# Designing a minibinder for a putative adenylate kinase

The target is a putative adenylate kinase from a Candidatus Woesearchaeota archaeon.

Target sequence: MIITITGTPGTGKTTLAKQLALFLRQRKIKCKILNLNTFIKRKKIYDYYDQKRHCYVVDETKLRKAVLPILKEAKKKKQCLIIHSHLSHLLHKRYIDLCIVTKCNLKTLLKRLKKRRYSAEKIRENLDAEIFDICRIEAQERELPILTINTTENITKQPKLFYIMLKKLNTC

Starting binder: MFRRRRRSSEEARRDLLNYGMSPEDIAYAERRARELRRFLGDEDYGLLSQEEYEELRRSRLYIYPDD

Predicted complex (target, then binder):
């Protein structure tokens, strides 16, 4: 069982991954969590560094190749794997049993992005990504099994979200 | 710096339709942009041009060292 959690940076992907793993463990389903951005940095899965933007640019083909053995191993061992990143919906679609897309209202997203001390340009880029719903559109273009989760309110105070996620997983 | 001068809403909508964005997704984006303009008072928030939207789509591949 392989679950991806995607969404605009600042929409609470990491927190949702941790809380979902805890919820499933209470139901005897042990899950591993993969932070895909940390994996990319550690494995240096880059095409190049953009000097103007001060960021690395990921190569999608290299990303899929590097993650594929992990996906195969999880399927072979019947392991629950939760992979979170704004890039996680780009992984090999045949292995993805559920693609969760995190969303939040723009006011909350702006507050969260300011706390990350992003430049004005980077904040604008992420607000535009959320306004245009990029992560959901891309997941839909790949025909992934999507579930949208609103994280504006603290997800630890929304226990029925986890039952909705569990129900969706049981129909896969 | 990364934004072009704003075009009319009708012109931007036509560009995004021609690019292949669904009418529903465009309407959603328009509504969200209007909410943000009201909240911030910043007229620069609106529909992107086709070039800006293509750049936005490419930006998903960016990994910032501090993320």
């Amino acid at each position: 069982m392989i679950i991806t959690i995607t969404g605009t940076p600042g929409t609470g992907k990491t927190t949702l991954a941790k809380q979902l793993a805890l919820f499933l463990r209470q139901r005897k389903i042990k899950c591993k969590i993969l932070n895909l951005n940390t994996f990319i940095k550690r494995k240096k899965i880059y095409d190049y560094y953009d000097q103007k933007r001060h960021c690395y640019v990921v190569d999608e083909t290299k990303l899929r190749k590097a993650v594929l053995p992990i996906l195969k191993e999880a399927k072979k061992k019947k392991q629950c794997l939760i992979i979170h990143s704004h890039l996680s919906h780009l992984l090999h679609k045949r292995y993805i049993d559920l693609c969760i897309v995190t969303k939040c209202n723009l006011k909350t997203l702006l507050k969260r992005l300011k706390k990350r001390r992003y430049s004005a340009e980077k904040i604008r880029e992420n607000l535009d990504a959320e306004i245009f719903d990029i992560c959901r559109i891309e997941a839909q273009e790949r025909e992934l099994p999507i579930l949208t989760i609103n994280t504006t309110e603290n997800i630890t105070k929304q226990p029925k979200l986890f039952y909705i996620m569990l129900k969706k997983l049981n129909t896969c | 710096m990364f934004r072009r001068r704003r075009r009319s809403s009708e012109e931007a909508r036509r560009d995004l339709l021609n690019y292949g964005m669904s009418p529903e997704d465009i309407a959603y984006a328009e509504r969200r942009a209007r909410e943000l303009r009201r909240f911030l008072g910043d007229e620069d928030y609106g529909l992107l041009s086709q070039e800006e939207y293509e750049e936005l789509r490419r930006s998903r591949l960016y990994i910032y060292p501090d993320d």

Every structure and binding verdict here comes from computation, with no experimental measurement behind it.

## The second helix and the outlying loops

Candidate 1. What happens if the binder's alanine 29 and isoleucine 63 both become methionine? Ala29 rests on target Ile131 and Phe132, while Ile63 nestles among target Asn37, Ile40, Lys41, Val58 and Leu87.

Prediction: The candidate is predicted to bind worse, so the starting binder remains the baseline, the best design so far. Met29 loses Ile131, Met63 trades Val58 and Leu87 for target Tyr56, and binder Leu16 and Met21 leave Phe132. The longer side chains may fit poorly, though either could be responsible.

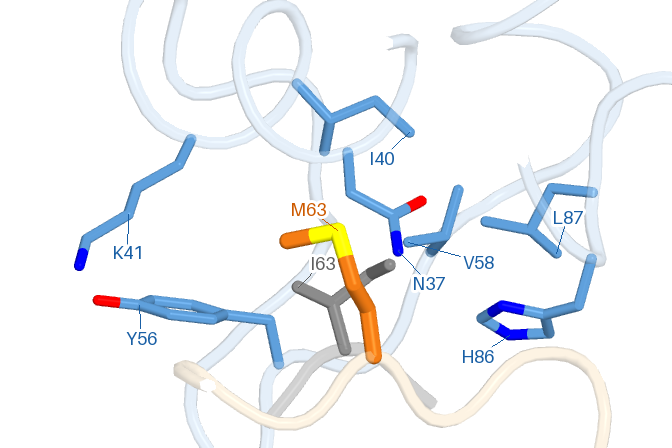
Isoleucine 63 to methionine near target Ile40, Val58 and Leu87, with the old side chain gray, the new one orange and target residues blue. Here and below, any dashes link polar atoms that lie close in one sampled model; some don't hold up in repeat predictions, and the text doesn't count them.

Candidate 2. What about swapping arginine 3 to phenylalanine and aspartate 66 to proline? Binder Arg3 has no lasting partner, and Asp66 only grazes target Lys41.

Prediction: Predicted affinity holds steady, and the baseline stays. Neither new residue settles against the target, so these positions probably contribute little here.

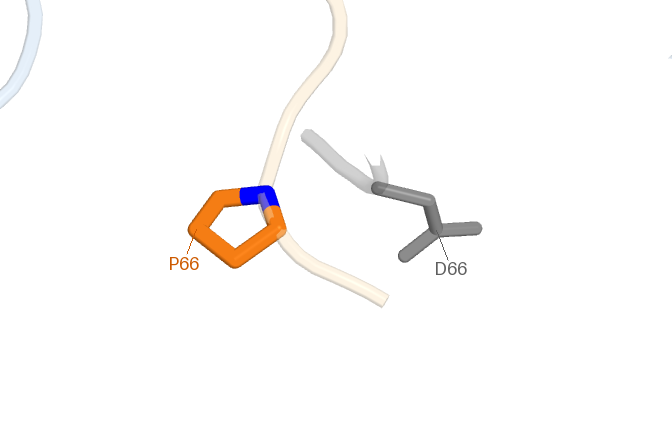
Aspartate 66 to proline, with the old binder overlaid on the new pose and no target residue near enough to draw.

Candidate 3. How does the binder respond to tyrosine 28 to leucine and tyrosine 53 to serine? Tyr28 hydrogen-bonds to target Lys103 and leans on Asp133. Tyr53 covers target Phe132 and Ile134.

Prediction: The swaps are expected to hurt badly and are dropped. No reliable pose emerges, so new contacts cannot be read. Losing either aromatic ring might unseat the binder.

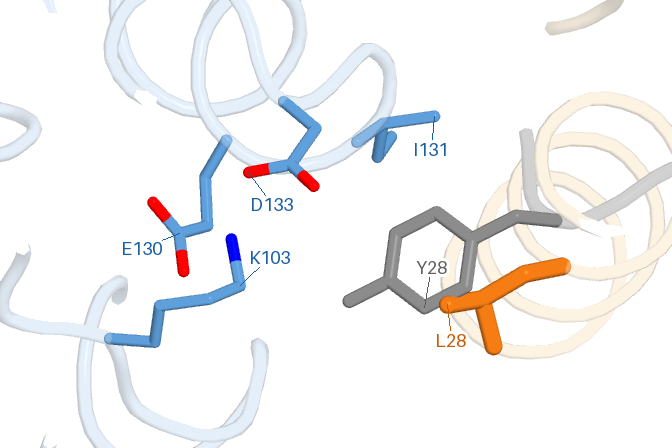
Tyrosine 28 to leucine near target Lys103 and Asp133.

Candidate 4. What follows from phenylalanine 39 to glutamate and glutamate 55 to serine? Binder Phe39 lies against target Lys107 and Leu110, and Glu55 forms a salt bridge with target Arg53.

Prediction: Binding is predicted to stay about level, leaving the baseline in place. Glu39 merely brushes Lys107, and Ser55 has no steady partner. The old contacts may be peripheral, or offset by gains such as a salt bridge from binder Asp42 to target Arg124.

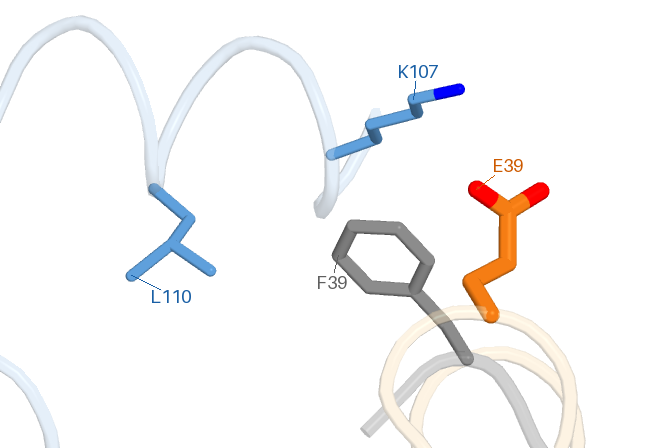
Phenylalanine 39 to glutamate beside target Lys107 and Leu110.

Candidate 5. What do aspartate 25 to glutamate and leucine 48 to methionine do? Binder Asp25 pairs with target Arg136 and touches Ile137, while Leu48 sits on target Phe132.

Prediction: Predicted affinity falls sharply, and both swaps are discarded. Yet Glu25 keeps the same partners, and Met48 retains Phe132 while adding target Asp128. Binder Tyr62 loses target Glu125, but that also happens in candidate 2, so the contacts do not explain the drop.

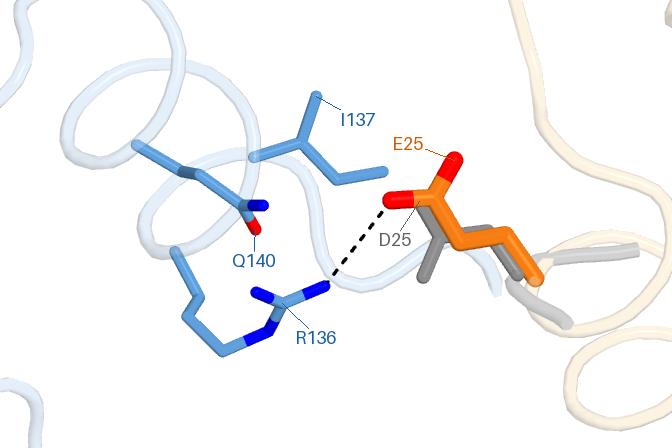
Aspartate 25 to glutamate beside target Arg136 and Ile137.

Candidate 6. What is the effect of arginine 32 to leucine with aspartate 67 to histidine? Binder Arg32 touches target Leu106 and Ile131 and hydrogen-bonds to the Cys104 backbone, but sits near the similarly charged Lys103. Asp67 hydrogen-bonds to target Tyr118 and pairs with Lys122.

Prediction: The pair is expected to make little difference and is not kept. Leu32 holds only Ile131, and His67 makes a backbone hydrogen bond to target Lys41 instead. Relief from charge repulsion may balance the lost contacts.

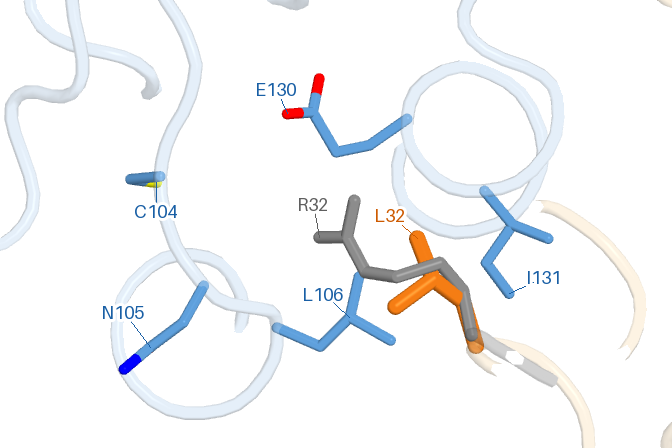
Arginine 32 to leucine near target Cys104, Leu106 and Ile131.

## The patch around target Phe132 and the neighboring loop

Candidate 7. What comes of alanine 33 to glycine and tyrosine 53 to leucine? Binder Ala33 skims target Ile131, and Tyr53 spans target Phe132 and Ile134.

Prediction: These swaps are predicted to diminish binding, so the baseline stands. Gly33 still skims Ile131, but Leu53 reaches only Phe132. Leucine may cover too little of this nonpolar patch, and glycine may also loosen the helix.

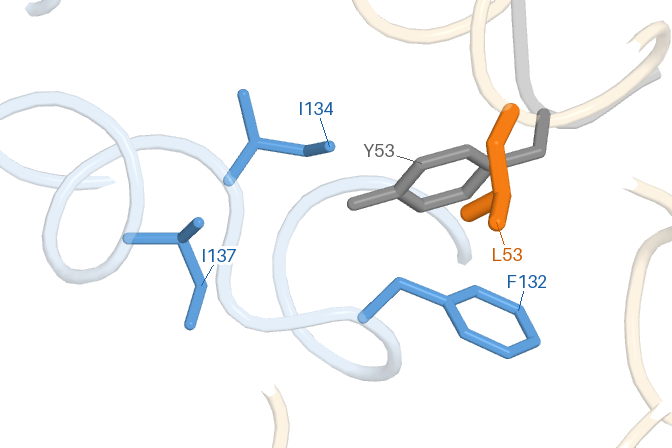
Tyrosine 53 to leucine by target Phe132 and Ile134.

Candidate 8. And aspartate 44 to glutamate with tyrosine 53 to arginine? Binder Asp44 makes a backbone hydrogen bond to target Arg124, while Tyr53 lies on target Phe132 and Ile134.

Prediction: This candidate is predicted to bind far worse and is set aside. It finds no trustworthy pose. Serine, leucine and arginine at binder position 53 all accompany losses, suggesting that the patch prefers a broad ring, although none is tested alone.

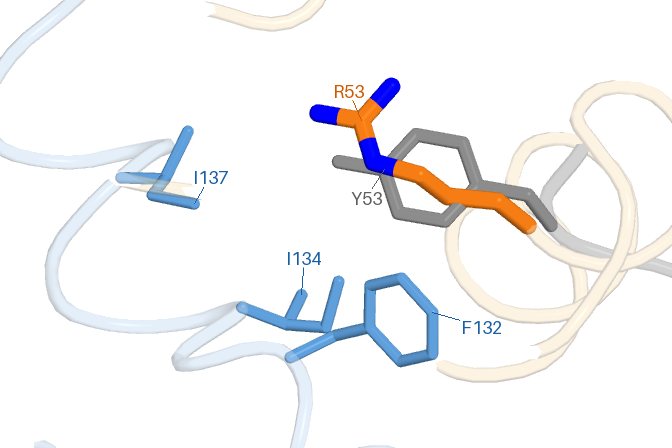
Tyrosine 53 to arginine near target Phe132, Ile134 and Ile137.

Candidate 9. How do tyrosine 45 to aspartate and aspartate 67 to isoleucine fare? Binder Tyr45 rests on target Arg124 and Leu127, and Asp67 engages target Tyr118 and Lys122.

Prediction: They are expected to reduce affinity greatly and go no further. Neither replacement keeps a stable contact. Since candidate 6 tolerates losing Asp67, the missing ring at binder position 45 is the likelier cause.

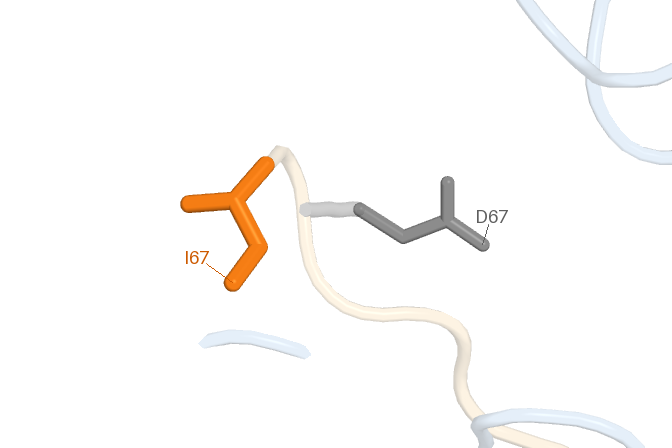
Aspartate 67 to isoleucine, with the old binder superimposed on the new pose and no target residue within drawing range.

## The third helix and its flanking loops

Candidate 10. What results from arginine 60 to lysine and isoleucine 63 to leucine? Binder Arg60 forms salt bridges with target Glu60 and Glu138 and contacts His86 and Leu90. Ile63 sits among target Asn37, Ile40, Lys41, Val58 and Leu87.

Prediction: Predicted affinity rises, and this becomes the baseline. Lys60 gives up Glu60 but keeps its other partners and adds Leu87. Leu63 exchanges Asn37 and Leu87 for target Tyr46, preserving its backbone hydrogen bond with target Tyr56. Farther off, binder Asp42 and Asp44 gain salt bridges to target Arg124. Leucine may suit the pocket's shape, but the swaps cannot be separated.

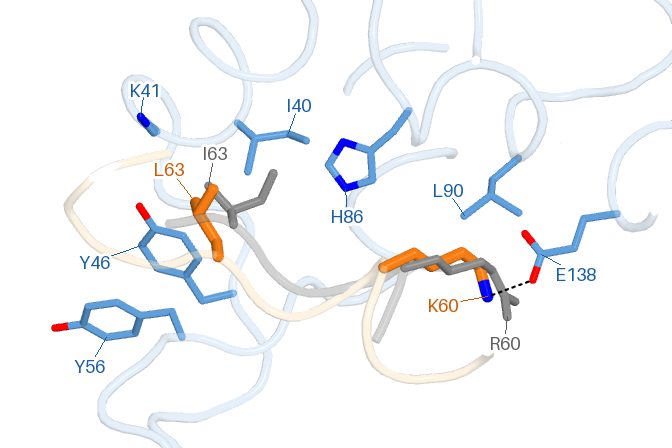
Isoleucine 63 to leucine and arginine 60 to lysine, with target Ile40, Tyr46, His86 and Glu138.

Candidate 11. What if tyrosine 45 to tryptophan accompanies lysine 60 to arginine? Binder Tyr45 now touches target Arg124, Leu127 and Ile131. Lys60 contacts target His86, Leu87, Leu90 and Glu138.

Prediction: The combination is expected to help and is adopted as the baseline. Trp45 has the same partners, perhaps covering them more fully with its larger ring. The restored Arg60 lies against His86, Glu138 and target Ile134 without a salt bridge, while binder Leu47 and Leu56 regain contact with target Phe132. Either swap could contribute.

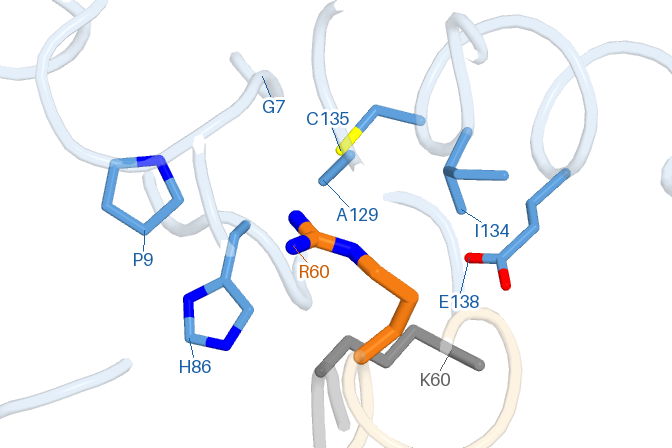
Lysine 60 to arginine among target His86, Ile134 and Glu138.

## The amino terminus and the helical faces

Candidate 12. Where do arginine 3 to tyrosine and arginine 32 to aspartate lead? In this baseline, binder Arg3 lies against target Arg124 despite their like charges. Arg32 contacts target Cys104, Leu106 and Ile131, close to Lys103.

Prediction: The candidate is predicted to bind much worse and is not carried forward. Tyr3 has no steady partner. Asp32 retains Leu106 and Ile131 but makes no salt bridge to Lys103, and binder Tyr28 loses target Lys103 and Asp133. A negative charge may be unwelcome against nonpolar residues and near target Glu130.

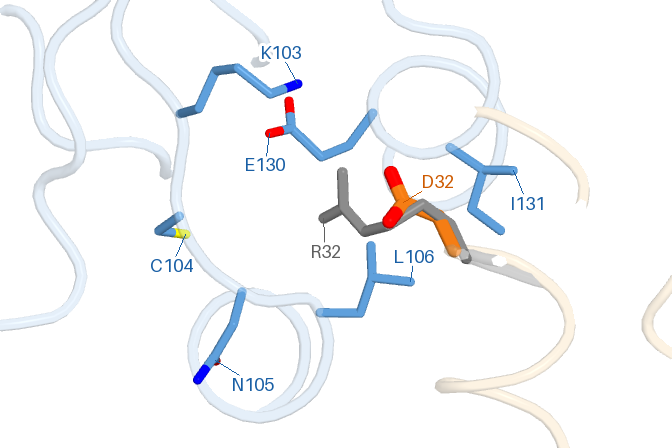
Arginine 32 to aspartate near target Lys103, Leu106, Glu130 and Ile131.

Candidate 13. What about methionine 1 to glutamine and phenylalanine 39 to serine? Binder Met1 has no lasting contact, and Phe39 leans on target Lys107.

Prediction: Predicted affinity is essentially unchanged, as is the baseline. Gln1 grazes target Ala120, and Ser39 hardly reaches Lys107. Together with candidate 4, this suggests the ring at binder position 39 is dispensable.

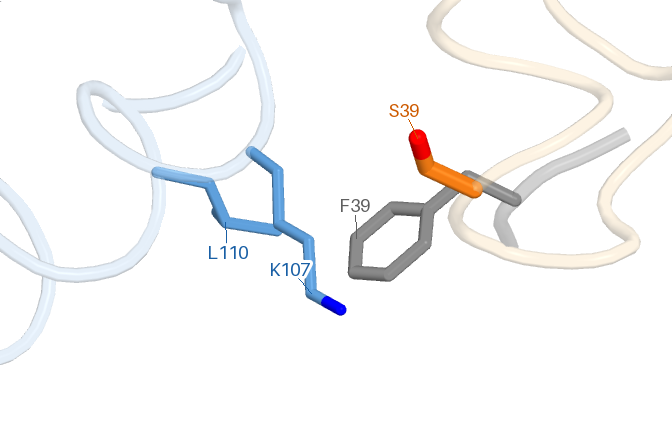
Phenylalanine 39 to serine beside target Lys107 and Leu110.

Candidate 14. How does phenylalanine 2 to tyrosine combine with arginine 60 to asparagine? Binder Phe2 has no regular partner. Arg60 makes a backbone hydrogen bond to target His86 and touches Ile134 and Glu138.

Prediction: The swaps are expected to be neutral and are left behind. Tyr2 stays unengaged, while Asn60 keeps the His86 bond and Ile134 contact and hydrogen-bonds to Glu138. A positive charge appears optional here.

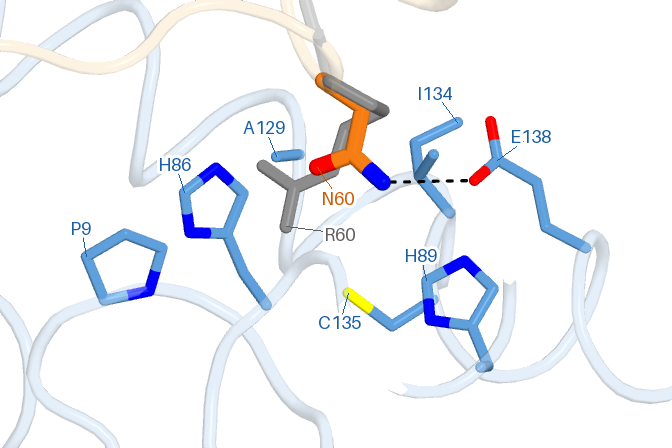
Arginine 60 to asparagine among target His86, Ile134 and Glu138.

Candidate 15. What happens with methionine 1 to phenylalanine and alanine 29 to methionine? Binder Met1 makes no steady contact, while Ala29 sits against target Ile131 and Phe132.

Prediction: Predicted affinity falls steeply, so the baseline stays. Phe1 reaches target Glu121 and Arg124, but Met29 loses Ile131. Binder Met21, Asp25 and Tyr28 also lose contacts. The resemblance to candidate 1 suggests that bulk at position 29 pushes this helix away from the target.

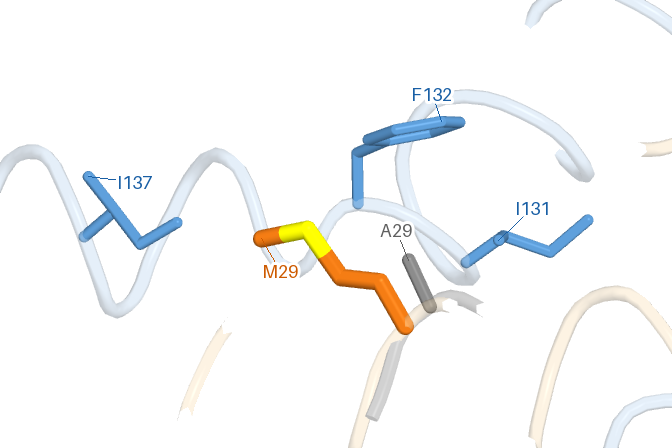
Alanine 29 to methionine by target Ile131, Phe132 and Ile137.

Candidate 16. What do arginine 32 to glutamine and aspartate 44 to serine bring? Binder Arg32 touches target Leu106 and Ile131 and bonds to the Cys104 backbone, with Lys103 nearby. Asp44 now only brushes target Arg124.

Prediction: The pair is predicted to boost binding and becomes the baseline. Gln32 loses the Cys104 bond but keeps Leu106 and Ile131, with no like charge facing Lys103. Ser44 hydrogen-bonds to Arg124 through both backbone and side chain, and binder Leu16 returns to target Phe132. Reduced repulsion and a better-anchored loop may both matter.

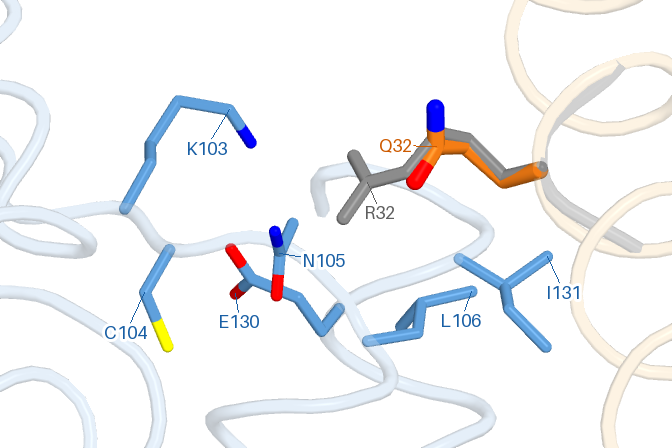
Arginine 32 to glutamine near target Lys103, Leu106 and Ile131.

## The carboxy-terminal tail

Candidate 17. What follows from phenylalanine 2 to tyrosine and aspartate 66 to asparagine? Binder Phe2 is unengaged, while Asp66 now rests on target Tyr118 and pairs with Lys122.

Prediction: The candidate is predicted to bind about as well as the baseline, which stays. Tyr2 finds no partner, and Asn66 keeps Tyr118 without the salt bridge. That bridge may matter little because binder Asp67 also pairs with Lys122.

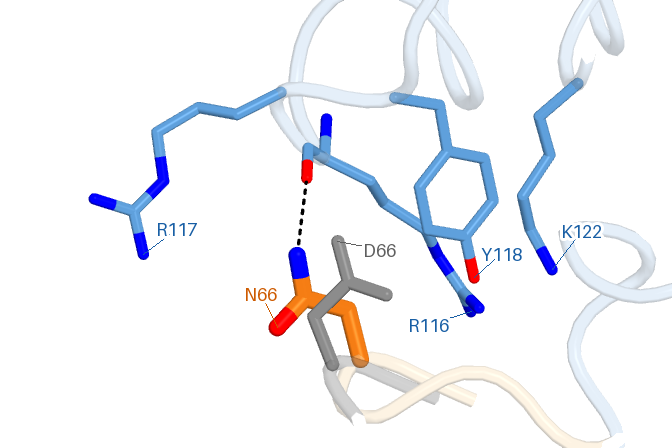
Aspartate 66 to asparagine beside target Tyr118 and Lys122.

Candidate 18. What is the effect of leucine 48 to threonine and tyrosine 64 to aspartate? Binder Leu48 contacts target Phe132. Tyr64 lies against target Cys55 and Lys122 and hydrogen-bonds to Glu125.

Prediction: The swaps are expected to hurt severely and are dropped. Thr48 still touches Phe132, but Asp64 only skims its neighbors, and binder Asp66 and Asp67 lose their salt bridges to Lys122. The tyrosine probably positions the tail, though the change at 48 may also cost something.

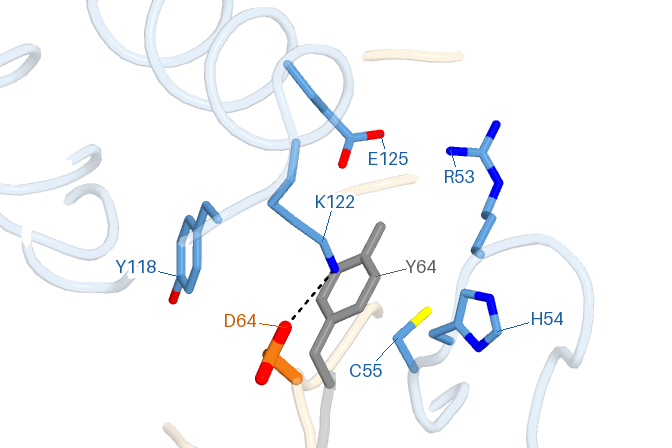
Tyrosine 64 to aspartate near target Cys55, Lys122 and Glu125.

Candidate 19. How does the binder take phenylalanine 2 to tyrosine with proline 65 to aspartate? Phe2 has no steady partner, and Pro65 makes a backbone hydrogen bond to target Lys41.

Prediction: Predicted affinity barely moves, and the baseline is retained. Tyr2 again stays free. Asp65 preserves the Lys41 bond and both touches and hydrogen-bonds to target Tyr49. These additions may only offset the loss of proline's rigidity.

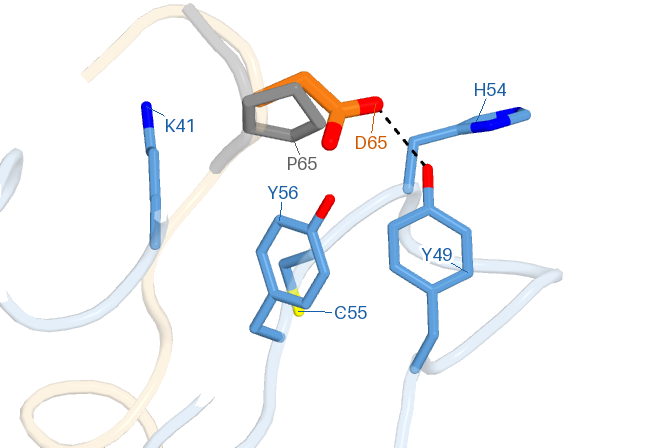
Proline 65 to aspartate near target Lys41 and Tyr49.

## What this target wants from a binder

Candidate 16 is the best design overall and is predicted to bind far better than the starting binder. It differs by arginine 32 to glutamine, aspartate 44 to serine, tyrosine 45 to tryptophan and isoleucine 63 to leucine.

Final binder: MFRRRRRSSEEARRDLLNYGMSPEDIAYAERQARELRRFLGDESWGLLSQEEYEELRRSRLYLYPDD

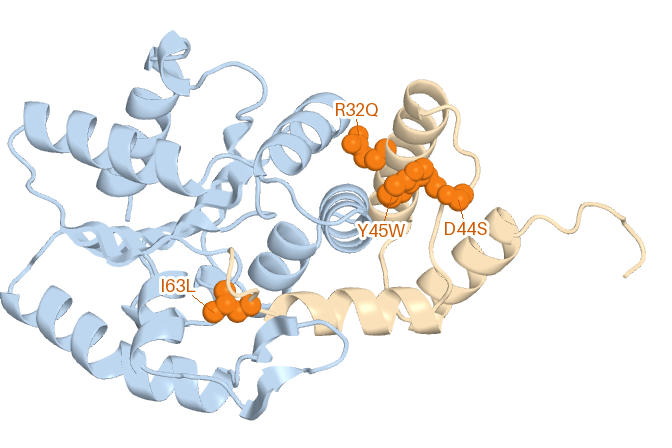
The whole final complex, with the target pale blue, the binder pale orange and side chains that differ from the start as orange spheres.

Because the swaps come in pairs, each position's preference is an inference. The predictions favor nonpolar cover over target Ile131, Phe132 and Ile134, supplied by a small binder Ala29, an aromatic Tyr53 and leucines including Leu48 and Leu56. They also favor a large ring at binder position 45 against target Arg124 and Leu127, with Ser44 hydrogen-bonding alongside. At binder position 32, neutral glutamine fits best between target Lys103 and Ile131.

In the tail, the predictions favor binder Leu63 against target Ile40 and Val58, backbone hydrogen bonds to target Tyr56 and Val58, and binder Tyr64 reaching target Glu125. Binder positions 1 to 3, 39, 55, 60 and 65 to 67 tolerate at least some changes.

The predictions argue against bulk at binder position 29, aspartate at 32, 45 or 64, and removing the ring at 53. Binder Asp25, Tyr28 and Leu48 are also best left alone, since every candidate that alters them is predicted to bind far worse.